**Interviewer:** The target is the addiction module toxin RelE from Gammaproteobacteria: MSHAIEFIETPTFTRQIQAIATDDELKELQRTLIAQPDKGDLIQGTGGLRKIRMALGNQGKSGGARVIYFLATAERIYLILAYPKSVKDSLTPAEKAALKTLTHQLKGEVSK

The starting nanobody, numbered sequentially along its chain, is: QVQLVESGGGLVQAGASLRLSCAASGSLSGLLILGMGWYRQAPGKQRELVAAIASFTDKTNYADSVKGRFTISRDRAKNMVYLQMNSLKPEDTAVYYCNFRYFEGITLKNSWGQGTQVTVSS

Predicted complex (target, then binder):
Amino acid sequence: MSHAIEFIETPTFTRQIQAIATDDELKELQRTLIAQPDKGDLIQGTGGLRKIRMALGNQGKSGGARVIYFLATAERIYLILAYPKSVKDSLTPAEKAALKTLTHQLKGEVSK
Amino acid sequence: QVQLVESGGGLVQAGASLRLSCAASGSLSGLLILGMGWYRQAPGKQRELVAAIASFTDKTNYADSVKGRFTISRDRAKNMVYLQMNSLKPEDTAVYYCNFRYFEGITLKNSWGQGTQVTVSS
């Protein structure tokens, strides 16, 4: 049974998503994650971050955006980064390590 | 780009207190700030972490040598980070650097200040 999920955007995600996607495209991503929160692939070395592709209206499947998110609880998802896939294919080891410290912080903020 | 300016250093006697300040300027909106901290470097030694504060939780972490004497804090509205340094010892003599660690877009960045000298005489 699906239930309400709180989506928490980082300030960076908010700016990024406004530059690349419409409100309807973001809502469709949210709908997808509500139906299956663990749909995105785990990113090794980040302490549990996931990546999922987001379709953009004027882009083909391979030209969409990548969204990095953290499924913190069954009811809470942090939306961390959003960028066109063409901008960055993969995170560097240093970036993964830095994001791991972020996921550790977010685990500490989760009240449940 | 984030610019950091430290202040509050000086020459003091052992047992005295100092408060270091770090002012962050530049466009901070839209940055994913992971953490802020103070590092120090004494002559002939490597730069070492003194204190850090996590951006989302305010959880602090201290070097063993300063626990109980130093306190890191910050002012979110003013983008300021502070280091209250009590019961100073000659071994605390070093240049103290402020550091912000953040993503700008999808690029991991570290910003450092120019440093402020702290000298503790016996």

**Designer:** All structures and binding outcomes here are computed, not measured.

**Interviewer:** Is the nanobody mutation L108H harmful or helpful to the complex?

**Designer:** Harmful, by prediction. Leucine 108 in CDR3 rests against target A98, and with histidine no reliable binding arrangement emerges. That small, nonpolar helix residue probably prefers a hydrophobic neighbour.

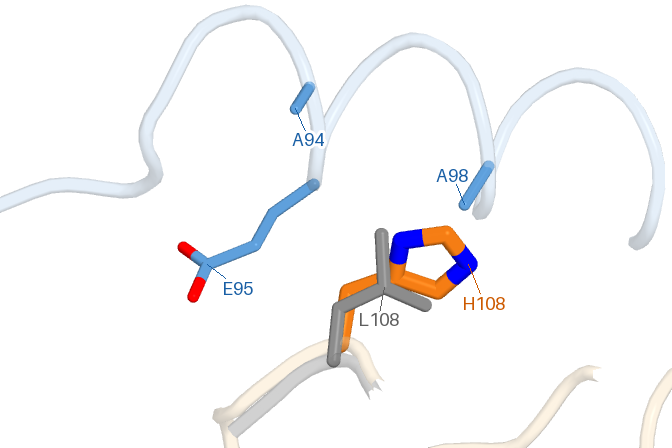
L108H overlaid on the earlier pose near target A94, E95 and A98, with the old side chain gray, the new orange and target residues blue. In every panel, a dashed line is a polar contact in that particular model; the description keeps to bonds found in a majority of the models.

**Interviewer:** Is the I106V variant a stronger binder?

**Designer:** Yes, predicted stronger, and it becomes the running best. Valine keeps this CDR3 position against target Y83 and K88 and adds a backbone hydrogen bond to K88. Binder G105 gains one to target Q16, and binder L32 reaches target L102. Being one carbon smaller may let the loop settle closer.

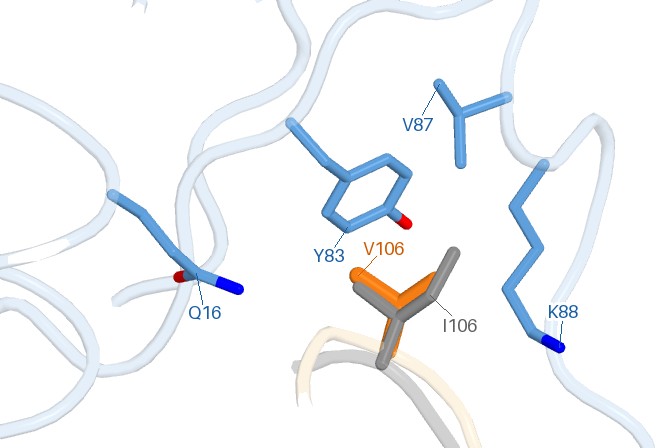
I106V beside target Q16, Y83, V87 and K88.

**Interviewer:** Would L34E be worth keeping?

**Designer:** No, predicted binding declines. This CDR1 leucine touches target A98 and makes a backbone hydrogen bond to target Q105. Glutamate leaves the docking uncertain, plausibly because burying a charge against this helix is costly.

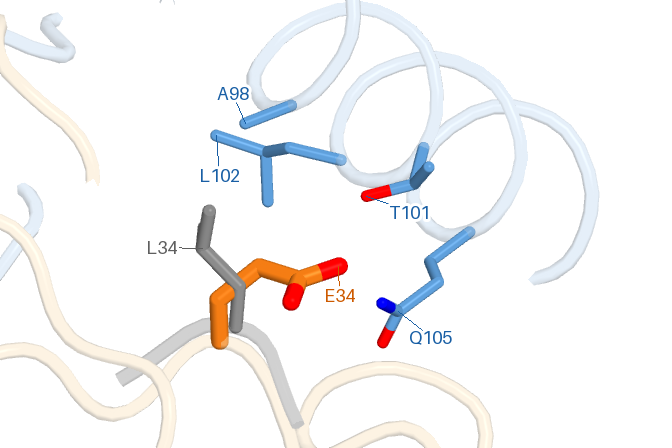
L34E overlaid on the earlier pose near target A98, T101, L102 and Q105.

**Interviewer:** With G30S, R101A, F103I and T107N together, would the nanobody lose grip?

**Designer:** Yes, its modelled grip loosens greatly, with no dependable placement. Beforehand, binder G30 has a backbone hydrogen bond to target T12, and binder F103 lies against target E95 and L99, while binder R101 and T107 only graze the surface. Losing the aromatic ring could matter, but no mutation is isolated.

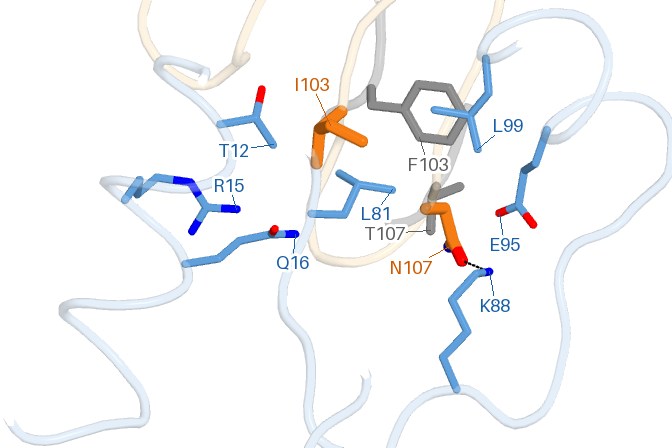
F103I and T107N with target residues including K88, E95 and L99.

**Interviewer:** Consider S55G. Does it raise, lower or preserve binding?

**Designer:** It raises predicted binding and joins I106V in the running best. Both residues at this CDR2 position merely brush target Q105, so contacts don't explain the gain. Glycine may permit a more comfortable turn.

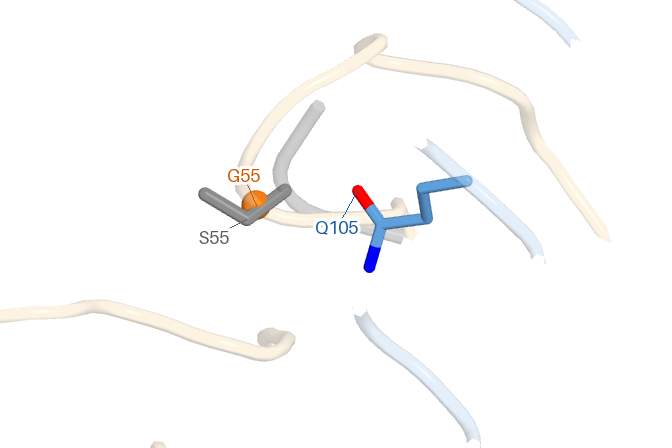
S55G beside target Q105.

**Interviewer:** Is the F56T variant a weaker or stronger partner?

**Designer:** Weaker, the prediction suggests. This CDR2 phenylalanine spans target Y78, L102, Q105 and L106, with a backbone hydrogen bond to Q105. Threonine retains only the L102 contact, and is probably too small and polar for this largely hydrophobic patch.

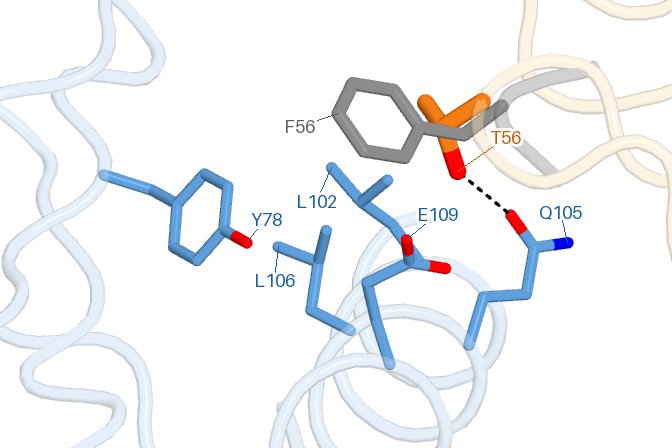
F56T among target Y78, L102, Q105 and L106.

**Interviewer:** Are L31I, G55T and V106I together harmful or helpful?

**Designer:** Very harmful, as computed, leaving no trustworthy arrangement. Binder L31 and G55 previously skim the target, while binder V106 holds target Y83 and K88. Removing both the helpful glycine and valine is a likely cause, though L31I may contribute.

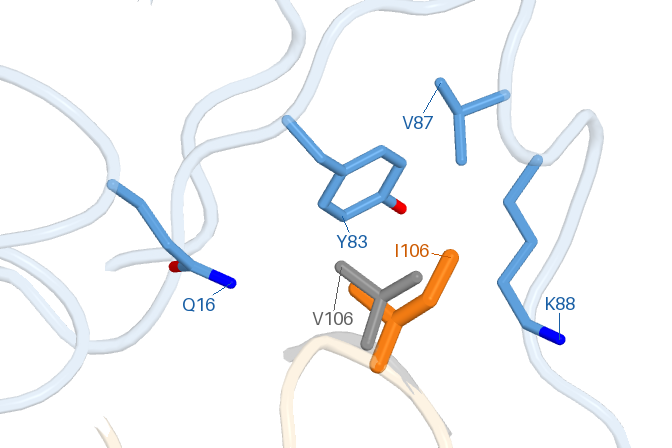
V106I beside target Q16, Y83, V87 and K88.

**Interviewer:** Do F56L, T57V and L108F make a stronger binder?

**Designer:** No, it is predicted to bind about as well, so the running best stands. Binder L56 keeps only target L102, binder V57 loses a backbone hydrogen bond to target Q105, and binder F108 keeps only target A98. The thinner contacts don't explain the tie, although all three replacements are hydrophobic.

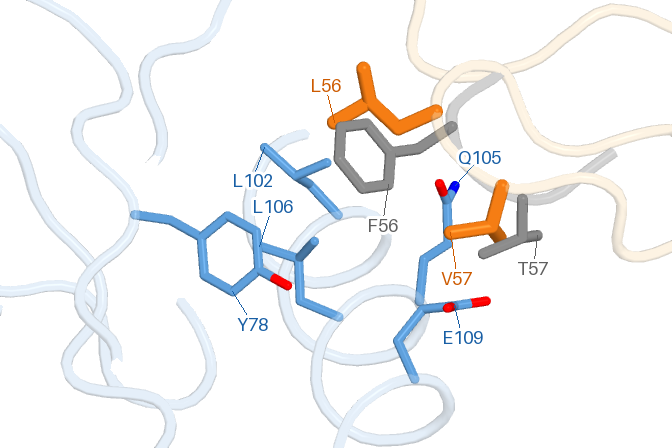
F56L and T57V near target Y78, L102, Q105, L106 and E109.

**Interviewer:** Would G30M be worth adopting?

**Designer:** Not especially; predicted binding barely changes, and it is left out. This CDR1 position trades a backbone hydrogen bond to target T12 for contact with target R15, while binder L108 gains a backbone bond to target E95. The changes may offset each other.

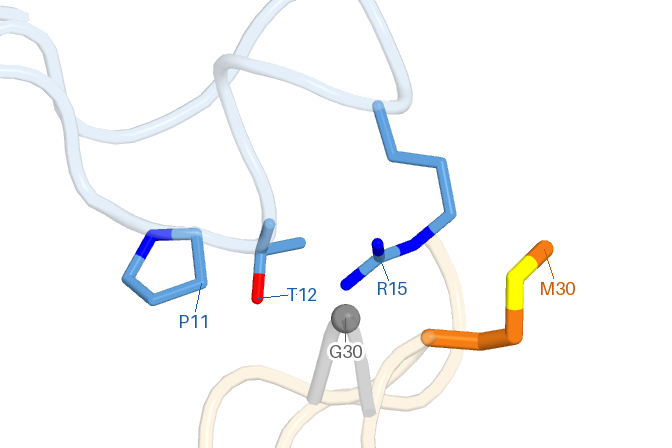
G30M beside target P11, T12 and R15.

**Interviewer:** Would L34I, F56L and G105L loosen the grip?

**Designer:** No, the modelled grip tightens, and all three enter the running best. Where glycine hardly touches, binder L105 meets target V87 and forms a backbone hydrogen bond to target Q16. Binder I34 and L56 give up target A98 and Y78 respectively, but both keep target L102 and their backbone bonds to target Q105.

Elsewhere, binder L32 gains target T12 and L81, and binder F103 gains target A98, though binder S29 loses its backbone bond to target R15. The added hydrophobic surface in CDR3 may help, but the credit belongs to the set.

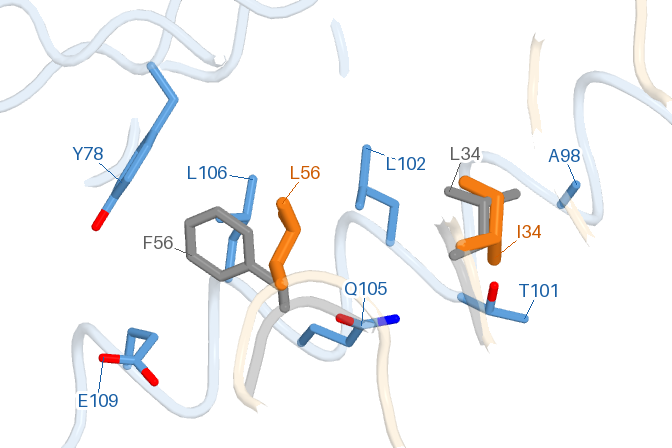
F56L and L34I near target Y78, A98, L102, Q105 and L106.

**Interviewer:** Consider S29D, L56D and L108F. What happens to binding?

**Designer:** It drops sharply in the prediction. Binder D56 scarcely reaches target L102 and L106 and loses the backbone bond to target Q105. Binder D29 still bonds to target R15, but binder F108 loses target A94, and binder V106 loses its bond to target K88. A charge facing two leucines is the likeliest culprit, though it isn't tested alone.

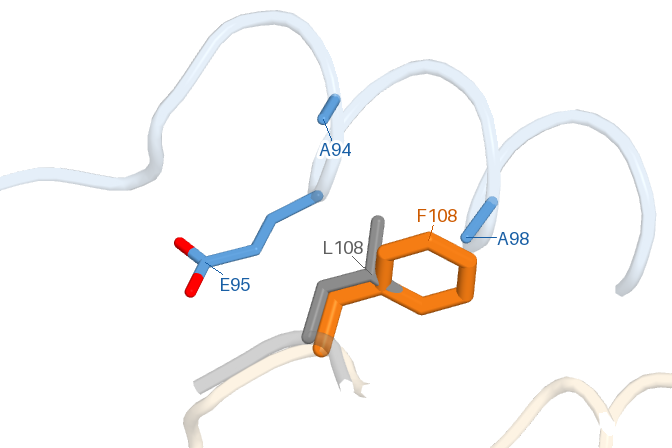
L108F beside target A94, E95 and A98.

**Interviewer:** Do G30S, L31V, G35N and T57N give a weaker or stronger partner?

**Designer:** Stronger, it appears from the modelling, and this becomes the running best. Binder N57 stays against target Q105 and E109, and its amide adds a hydrogen bond to that glutamine's backbone. The three mutated CDR1 positions show unchanged contacts, with 35 making no steady one.

Binder S29 also regains its backbone bond to target R15, binder I34 reaches target T101, and binder L56 leans on target Q105. The asparagine bond may contribute, but so may a resettled CDR1.

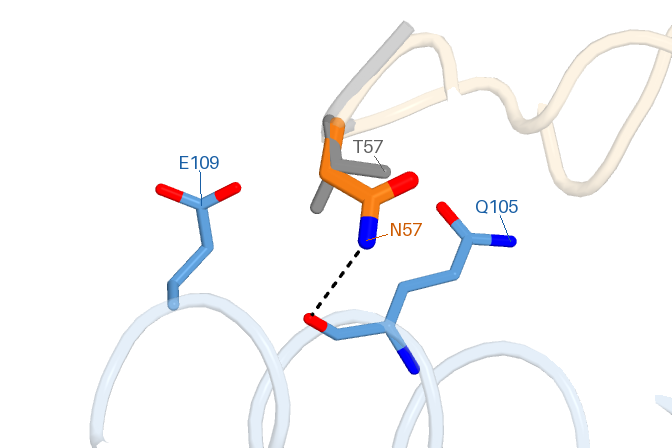
T57N beside target Q105 and E109.

**Interviewer:** Is S29D alone harmful or helpful?

**Designer:** Neither; it is predicted to be roughly neutral, so serine stays. Aspartate keeps the contact and backbone bond with target R15 and adds a salt bridge. That attraction may only repay the cost of drawing the charges away from water.

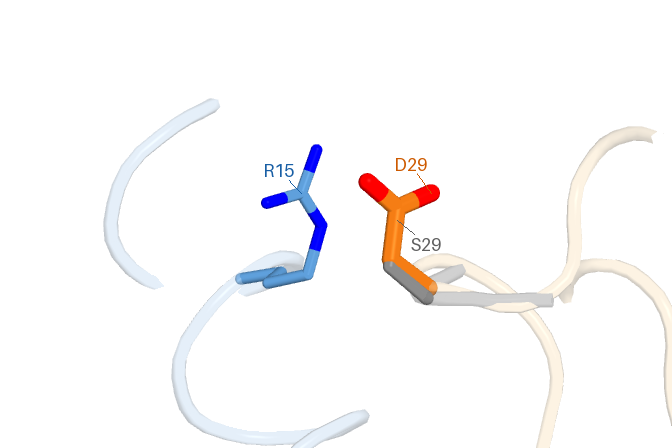
S29D beside target R15.

**Interviewer:** Does a round of S30T, A54S, R101K and F103L yield a stronger binder?

**Designer:** No, a weaker one is expected. Binder positions 30 and 54 change little, but binder K101 loses target A98, and binder L103 keeps target L99 while losing E95 and A98. Other binder residues lose contacts with target T10, Q16 and E95. Reduced coverage of the helix by CDR3 is a plausible, unisolated cause.

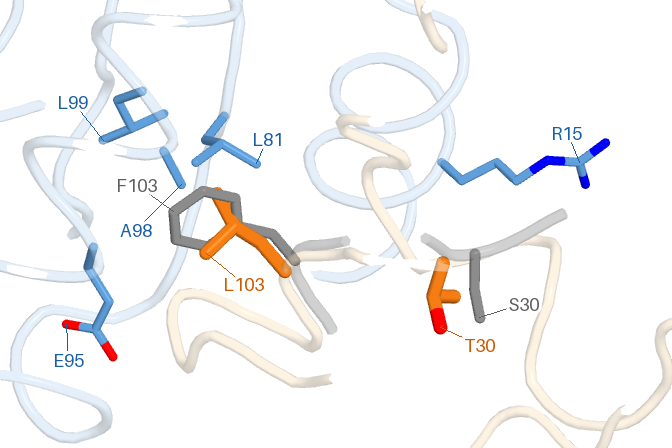
F103L and S30T with target R15, L81, E95, A98 and L99.

**Interviewer:** Would N110E be worth keeping?

**Designer:** Not especially; computed binding hardly moves, and the running best stands. Neither residue at this CDR3 position steadily touches the target. Binder R101 loses target A98, which suggests that contact is dispensable.

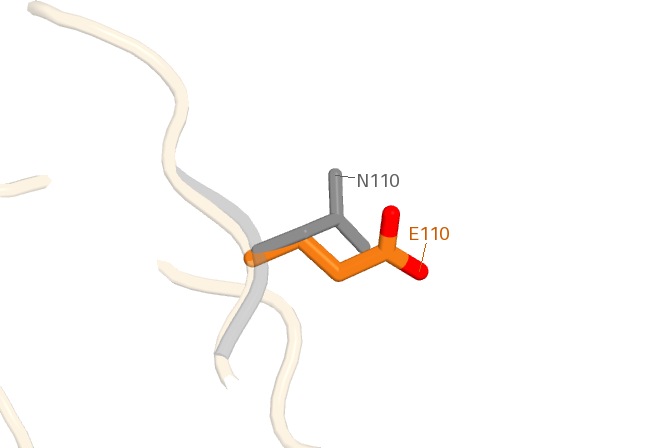
N110E, with no target residue close enough to be drawn.

**Interviewer:** Would S29R, L105I and V106L cost the nanobody grip?

**Designer:** Yes, its predicted grip loosens. Binder R29 keeps its contacts with target R15 but brings two positive charges together. Binder I105 gains target Y83 while losing the backbone bond to target Q16, and binder L106 additionally reaches target L91. Repulsion or the lost bond may outweigh the extra packing.

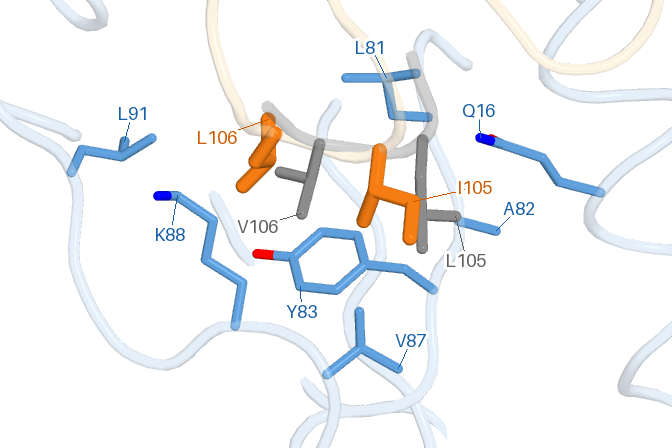
V106L and L105I near target Q16, Y83, V87, K88 and L91.

**Interviewer:** Which design is best overall?

**Designer:** The one carrying G30S, L31V, L34I, G35N, S55G, F56L, T57N, G105L and I106V. It is predicted to bind far better than the start, with a confidently modelled interface: QVQLVESGGGLVQAGASLRLSCAASGSLSSVLIINMGWYRQAPGKQRELVAAIAGLNDKTNYADSVKGRFTISRDRAKNMVYLQMNSLKPEDTAVYYCNFRYFELVTLKNSWGQGTQVTVSS

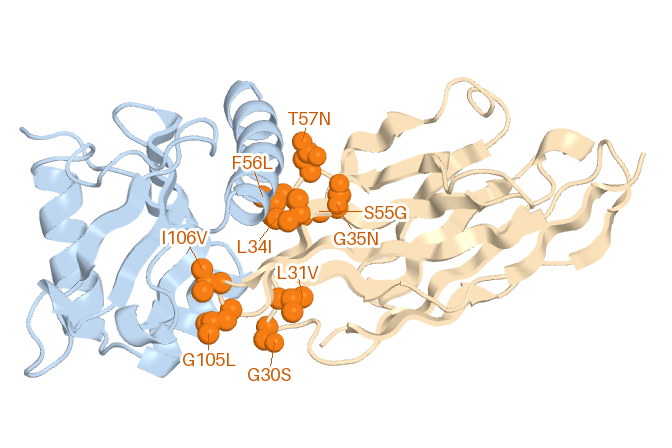
The whole final complex, with the target pale blue, the binder pale orange and side chains that differ from the start as orange spheres.

**Interviewer:** What does this target want from a binder?

**Designer:** The predictions favor hydrophobic cover along the target helix from A94 to L106, supplied by binder L32, I34, L56, F103 and L108. Position 56 accommodates leucine or phenylalanine, and 34 leucine or isoleucine. Target Q105 is a hub for hydrogen bonds, involving binder positions 34, 55 and 56 and the N57 side chain.

They also favor glycine at binder 55 and a compact valine at 106, against target Y83 and K88. Leucine at binder 105, favored as part of a group, links target V87 and Q16, while CDR1 backbone bonds hold target T12 and R15.

They argue against glutamate at binder 34, histidine at 108 and small polar residues at 56. Less certainly, because those mutations come in groups, they discourage shrinking binder F103 or placing a positive charge beside target R15. An added salt bridge or extra packing does not by itself ensure better predicted binding.